Substitutions in a nanobody against a Fibrobacter ASCH domain-containing protein

The target is an ASCH domain-containing protein from Fibrobacter, with the sequence: MKEILMSIHHKWAEMIYSGEKTLELRKTAPKALDGDGLKVYLYDTDLKSITGVIYVNFYHEITEITPKIVENSCVSLDEIEKYKAKGRGKLYGWEICGVDEYGPDWLYPEDLHIRRAPQSWQFVR

The starting nanobody, numbered sequentially rather than by an antibody scheme, is: QVQLQESGGGLVQAGGSLRLSCAASGSISSNYWMTWYRQAPGKQREWVATMSSGGSTAYASSVEGRFTLSRDNAKNTVYLQMNSLKPEDTAVYYCNLVEGPDFYWGQGTQVTVSS

Predicted complex (target, then binder):
């Protein structure tokens, strides 16, 4: 699996780890999944730590915001619309198939040989 | 169009082993992801293990080292070998198959681990 470091606010990370949030919304996505998907380290921007990982098996451009997208993302329709409208109006859904929250031994970007967390996401070398 | 059948659940003593099977039938390519989830009474469904279409595996920390995925592509079947079972592994185990945008769920198989 290709590895990614993704920055996320604590509120959304908690909903992912609880299993409530199965869809992460971003303005971009990688160009290709070659069948192996993504292992995504979650950098909690409030705790300033990598608090766990998620596994993404599928992502797609969202052109219509359905009730299922609202439910699975745990983001209100109004907030999704505001987010989608930023920039060039593109929105991507990253489908979460696996979630592994770390115990008390969190990681940090330097453990992945990254100087600082990205604004959104980046590949891990 | 795709149907999933889990099997292999049952009652086992703590420390014992079970092997779960998830068999896919219908029109399916070899490019699918198979994931096991489990749900104990009164709890939210939790992720257990996943096998990518490329054959890579990942496991939840609670089961890593005890559970092993394998695949028989000729039978479109993924196996979950569960060793060193604990009472906290007691749950209904569900398989999930993802092929592109399509998602399929099995009916679940009960696993009960007694002390």
């Amino acid at each position: 699996m290709k590895e990614i470091l993704m920055s996320i606010h604590h509120k959304w990370a908690e909903m992912i780890y609880s299993g409530e949030k199965t869809l992460e919304l971003r303005k971009t996505a990688p160009k290709a999944l070659d069948g192996d998907g993504l292992k995504v380290y979650l950098y909690d921007t409030d705790l300033k730590s990598i608090t766990g990982v998620i596994y993404v098996n599928f992502y797609h451009e969202i052109t219509e915001i359905t009730p299922k997208i609202v439910e699975n993302s745990c983001v209100s329709l109004d907030e999704i619309e505001k987010y989608k409208a930023k920039g060039r109006g593109k929105l991507y859904g990253w489908e979460i198939c696996g979630v592994d929250e770390y115990g008390p031994d969190w990681l940090y970007p330097e453990d992945l040989h990254i100087r600082r967390a990205p604004q959104s996401w980046q590949f891990v070398r | 169009q795709v149907q999933l059948q889990e099997s292999g659940g049952g009652l086992v003593q703590a420390g014992g082993s079970l092997r779960l099977s998830c068999a896919a039938s219908g029109s399916i390519s070899s490019n699918y992801w198979m994931t096991w989830y489990r749900q104990a009474p009164g709890k939210q469904r939790e992720w257990v293990a996943t096998m990518s279409s490329g054959g890579s595996t990942a496991y939840a920390s609670s089961v890593e080292g005890r559970f092993t995925l394998s695949r028989d592509n000729a039978k479109n079947t993924v196996y979950l070998q569960m060793n060193s079972l604990k009472p906290e592994d007691t749950a209904v185990y569900y398989c999930n198959l993802v092929e592109g945008p399509d998602f399929y769920w099995g009916q679940g198989t009960q696993v009960t681990v007694s002390s």

All structures and binding effects described here are inferred by computation, not observed in experiments.

With S56G, the binder is predicted to hold the target less firmly. In the parent sequence, S56 of CDR2 packs against the target's M1 and hydrogen bonds to its D36. Glycine has no side chain to do either and keeps no consistent contact. The pose also shifts, and the binder's framework residue S61 loses its backbone hydrogen bond to the target's D100. The serine hydroxyl therefore seems to help set the position of the whole nanobody, and S56 stays.

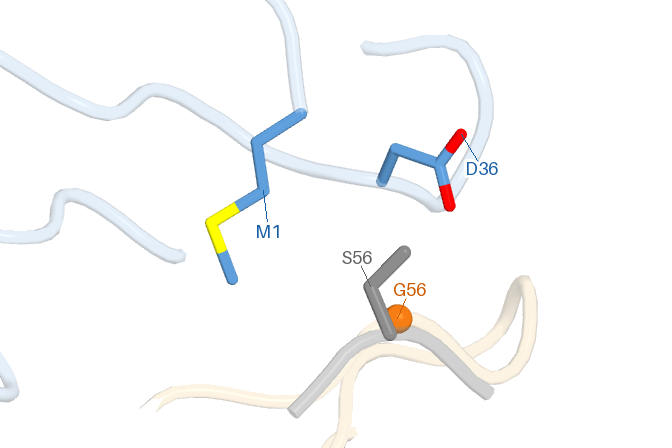
S56G beside the target's M1 and D36, with the old side chain in gray, the new one in orange and target residues in blue. Dashes in these pictures mark polar contacts in a single prediction; the text goes by what most predictions agree on, which may be fewer bonds.

The G54F mutant is expected to be a far weaker binder than the parent sequence. G54, also in CDR2, lies close enough to the target's G35 for their backbones to hydrogen bond. With phenylalanine there, no reliable pose emerges. A plausible reading is that so close an approach between two loops leaves no room for an aromatic ring, and the substitution is dropped.

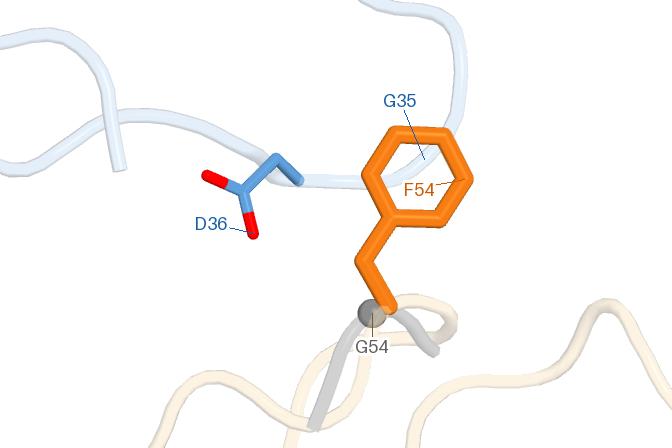
G54F with the target's G35 and D36.

For G55K+P101F, the computed verdict is destabilizing for binding. G55 in CDR2 only grazes the target's D36, and the lysine forms no lasting contact despite the nearby negative charge. In CDR3, P101 packs against the target's F58, and phenylalanine keeps that contact while also reaching the target's H60. The contacts do not explain the decline, which cannot be assigned to either substitution alone. Neither is kept.

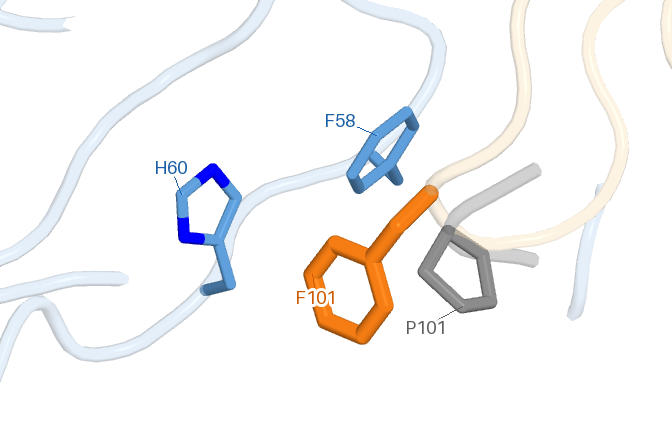
P101F with the target's F58 and H60.

With G54Y, the modelled hold on the target is far less firm. The glycine's backbone hydrogen bond to the target's G35 again gives way to a complex with no dependable pose. Adding a hydroxyl to the ring does not help, which suggests that bulk is the problem, and the parent sequence is unchanged.

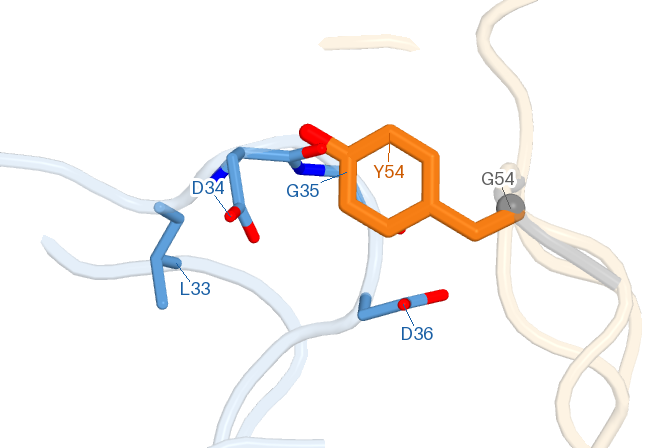
G54Y laid onto the parent's pose, with the target's L33, D34, G35 and D36.

Relative to the parent sequence, W33Y is predicted to be a much weaker binder. W33 of CDR1 has the broadest reach of any interface residue, packing against the target's M1, D36, G37, N57 and C97 and hydrogen bonding to the backbone of its G35. The tyrosine mutant cannot be placed on the target with confidence. Its ring is still aromatic, but the hydroxyl at the tip may be hard to bury here, so tryptophan is retained.

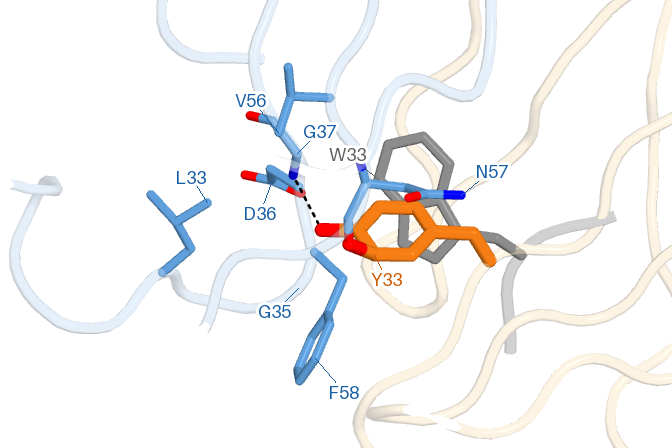
W33Y with the target's L33, G35, D36, G37, V56, N57 and F58.

The G54S substitution comes out as roughly neutral for predicted binding. Serine trades the backbone hydrogen bond to the target's G35 for a hydrogen bond to its D36, while the binder's S56 stops packing against the target's M1. Gains and losses appear to cancel. Position 54 seems able to take a small polar side chain where it could not take a ring, but with nothing gained the parent sequence keeps its glycine.

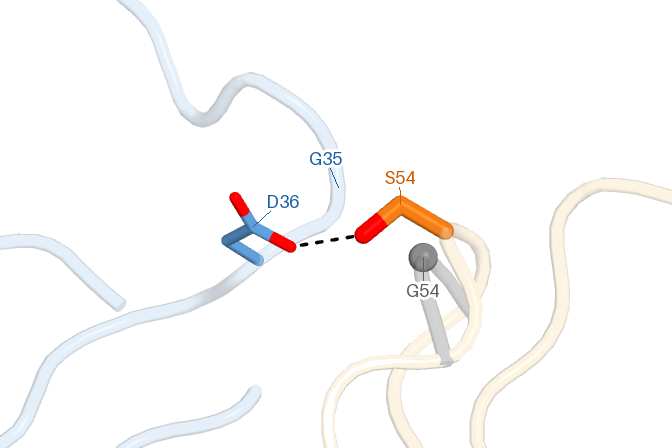
G54S with the target's G35 and D36.

With W33H, the binder is expected to hold the target far less firmly. The tryptophan's broad contact with the target's G35 to G37 loop and the neighboring strands is replaced by no trustworthy pose at all. Histidine is flat and can donate a hydrogen bond, but it is probably too polar to stand in for a hydrophobic ring, and it is not adopted.

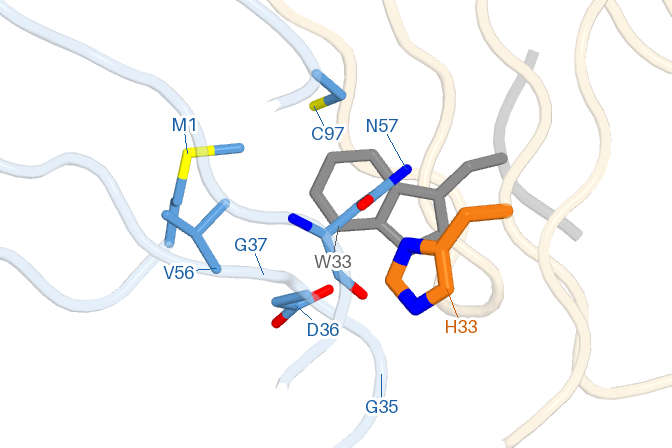
W33H with the target's M1, G35, D36, G37, V56, N57 and C97.

The W33E mutant is a far weaker binder than the parent sequence in the prediction, and it too lacks a credible pose. Glutamate removes the ring and would put a negative charge near the target's D36. Repulsion and the cost of burying a carboxylate are both likely contributors. The parent sequence stands.

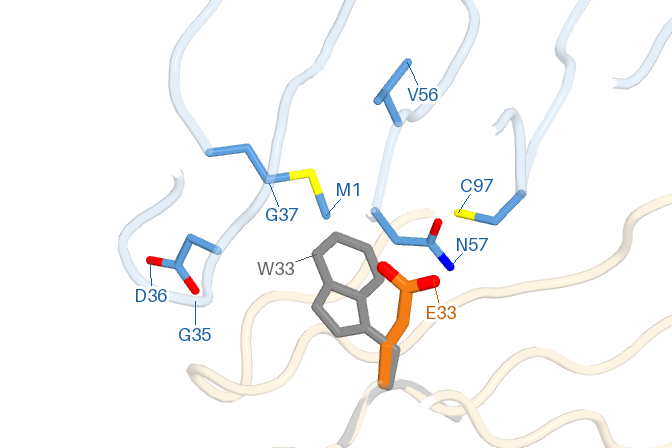
W33E laid onto the parent's pose, with the target's M1, G35, D36, G37, V56, N57 and C97.

For V98N, the computed verdict is stabilizing for binding. V98 in CDR3 only brushes the target's N57, whereas asparagine packs against the target's F58. The binder's W33 now reaches F58 as well, although P101 loses its contact with that ring and G54 loses its backbone hydrogen bond to the target's G35. The benefit may come from a better fit around F58, with an unbranched, flat amide lying against the ring more readily than valine can. This mutant becomes the parent sequence.

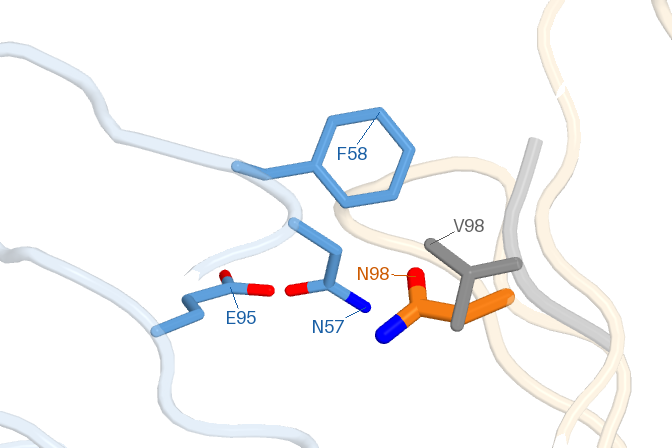
V98N with the target's N57, F58 and E95.

With S53R, the binder's predicted hold is much less firm. S53 in CDR2 hydrogen bonds to the backbone of the target's G35. Arginine packs against G35 and makes a backbone-to-backbone hydrogen bond with it, but the binder's W33 and N98 both come away from the target's F58. Accommodating the long side chain at the loop apparently costs more valuable packing elsewhere, so S53 stays.

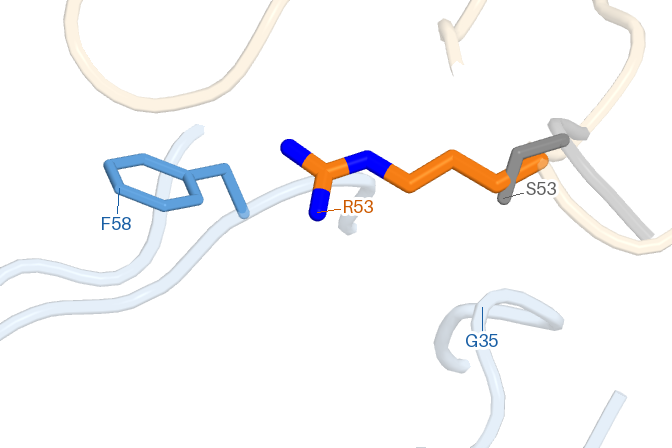
S53R with the target's G35 and F58.

Against the parent sequence, N98T+E99W is modelled as a weaker binder. In CDR3, threonine gives up the asparagine's packing on the target's F58 and hydrogen bonds to its N57 instead, partly through the backbone. Tryptophan packs against F58, which E99 scarcely reached. Elsewhere on the binder, W47 gains contact with the target's D100 and G54 recovers its bond to the target's G35, but W33 loses F58. The new contacts may simply not make up for losing those of positions 33 and 98. The two substitutions cannot be judged separately, and both are discarded.

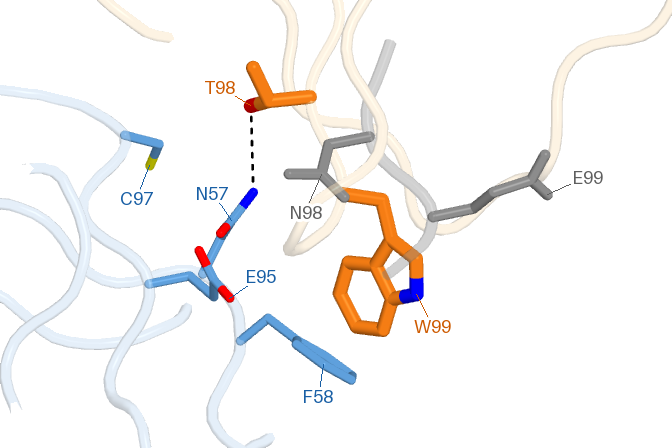
N98T+E99W with the target's N57, F58, E95 and C97.

The W33T substitution is computed to be strongly destabilizing for binding. In the current parent sequence, W33 packs against the target's M1, D36, G37, N57, F58 and C97, and with threonine no convincing pose is found. A short, polar side chain presumably cannot bridge the loop and the strands, and it is not kept.

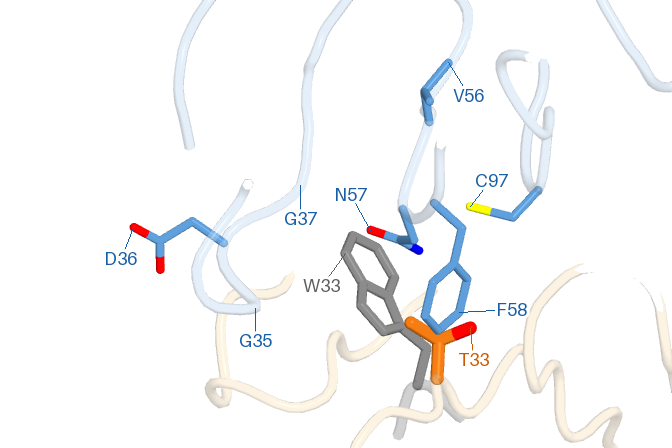
W33T with the target's G35, D36, G37, V56, N57, F58 and C97.

With W33F+F103H, the binder is predicted to hold the target more firmly. Phenylalanine at 33 keeps the packing on the target's D36, G37, N57 and F58, though it gives up M1 and C97. In CDR3, F103 by this stage packs against the target's K68, and histidine instead hydrogen bonds to the target's E95, a natural partner for a ring that can donate a hydrogen. Neither substitution can be credited alone. The result does suggest that position 33 can do without the full size of tryptophan if the ring is nonpolar, although the tyrosine and histidine mutants at 33 were made from an earlier parent. Both substitutions enter the parent sequence.

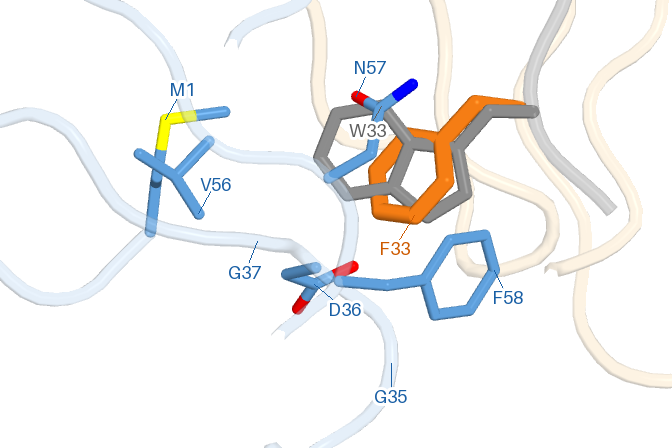
W33F with the target's M1, G35, D36, G37, V56, N57 and F58.

As a mutant of that parent sequence, N31L is expected to be a stronger binder. N31 in CDR1 lightly touches the target's G35 and F58. Leucine does the same and also just reaches the target's L33. A hydrophobic side chain may suit an edge bordered by leucine and phenylalanine, but these faint contacts do not clearly account for the gain. N31L is carried forward.

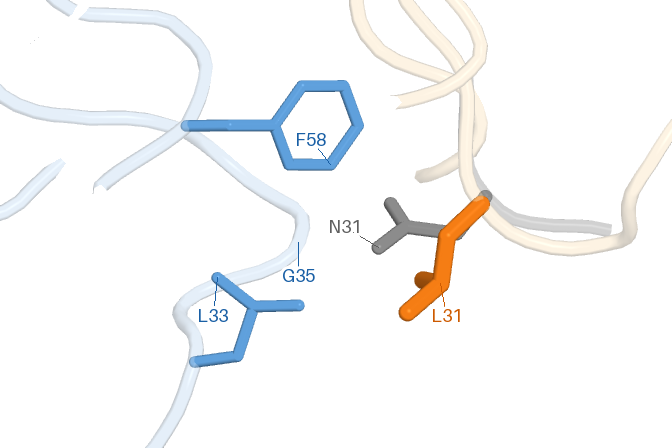
N31L with the target's L33, G35 and F58.

For Y32L, the prediction is strongly destabilizing for binding. Y32 in CDR1 makes only glancing contact with the target's F58, and leucine makes no steady contact with the target. The larger changes lie elsewhere on the binder: F33 and N98 both lose F58, and N98 loses a hydrogen bond it has by now formed with the target's E95. New contacts from W47 to the target's V99, and from S53 to the backbone of its G35, do not compensate. The tyrosine probably supports the loops that meet F58, and it remains in place.

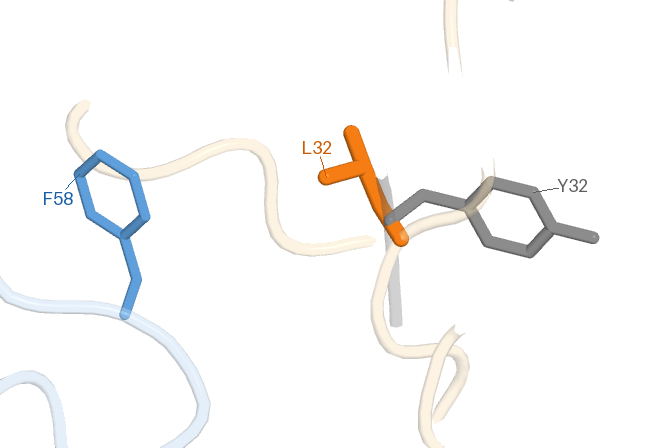
Y32L with the target's F58.

With T50N, the binder's computed hold on the target is less firm. T50 in CDR2 packs against the target's C97, while asparagine hydrogen bonds to the target's N57 instead. The binder's N98 and H103 both lose their hydrogen bonds to the target's E95. The new bond seems a poor exchange for snug packing and the polar anchoring of CDR3, so threonine is kept.

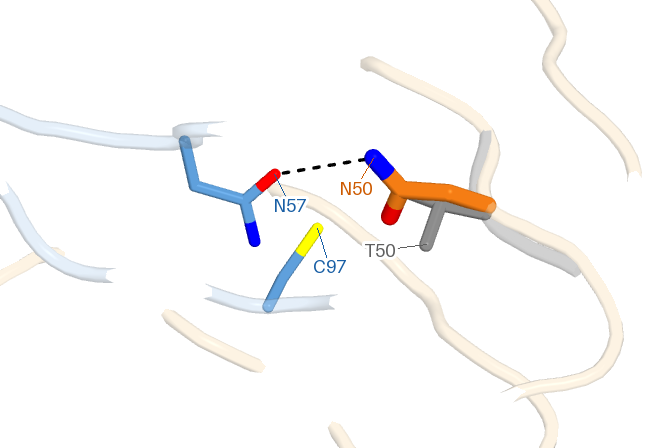
T50N with the target's N57 and C97.

The best design overall carries N31L+W33F+V98N+F103H. It is predicted to bind far better than the starting nanobody, and its interface is modelled with confidence. Its sequence is: QVQLQESGGGLVQAGGSLRLSCAASGSISSLYFMTWYRQAPGKQREWVATMSSGGSTAYASSVEGRFTLSRDNAKNTVYLQMNSLKPEDTAVYYCNLNEGPDHYWGQGTQVTVSS

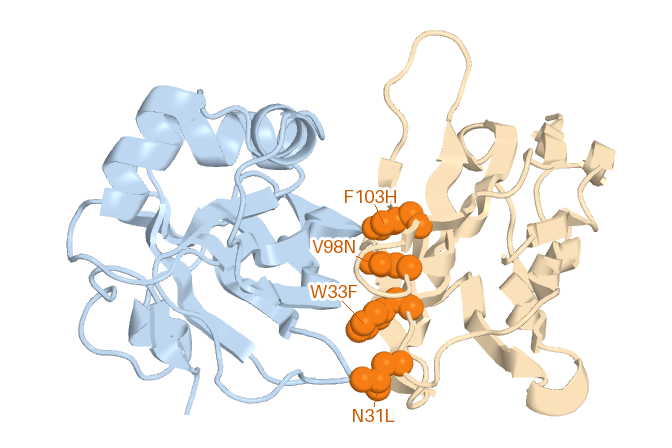
The whole final complex, with the target in pale blue, the binder in pale orange and the side chains that differ from the start as orange spheres.

For this target, the predictions favor a hydrophobic aromatic ring at binder position 33, lying across the target's G35 to G37 loop, N57 and F58. Tryptophan and phenylalanine both serve, whereas tyrosine, histidine, glutamate and threonine each lose the pose. In CDR3, they favor polar side chains that can donate hydrogen bonds to the target's E95, as N98 and H103 do, with N98 also packing on F58. Nearby in CDR1, leucine is preferred to asparagine at 31, and Y32 is worth keeping despite its slight direct contact.

In CDR2, the predictions favor small residues: S52 and S56 to hydrogen bond with the target's D36, serine at 53, glycine or serine at 54, and T50 to pack on the target's C97. The rest of the modelled interface was never varied. There, the binder's Y37 bonds to the backbone of the target's C97, W47 packs on the target's Y55, C97 and G98, A58 also meets Y55, and S61 hydrogen bonds to the target's D100. The changes to avoid are bulky side chains at 53 or 54, loss of the serine at 56, and new contacts that come at the expense of the packing by positions 33 and 98 on the target's F58 or the hydrogen bonds to its E95.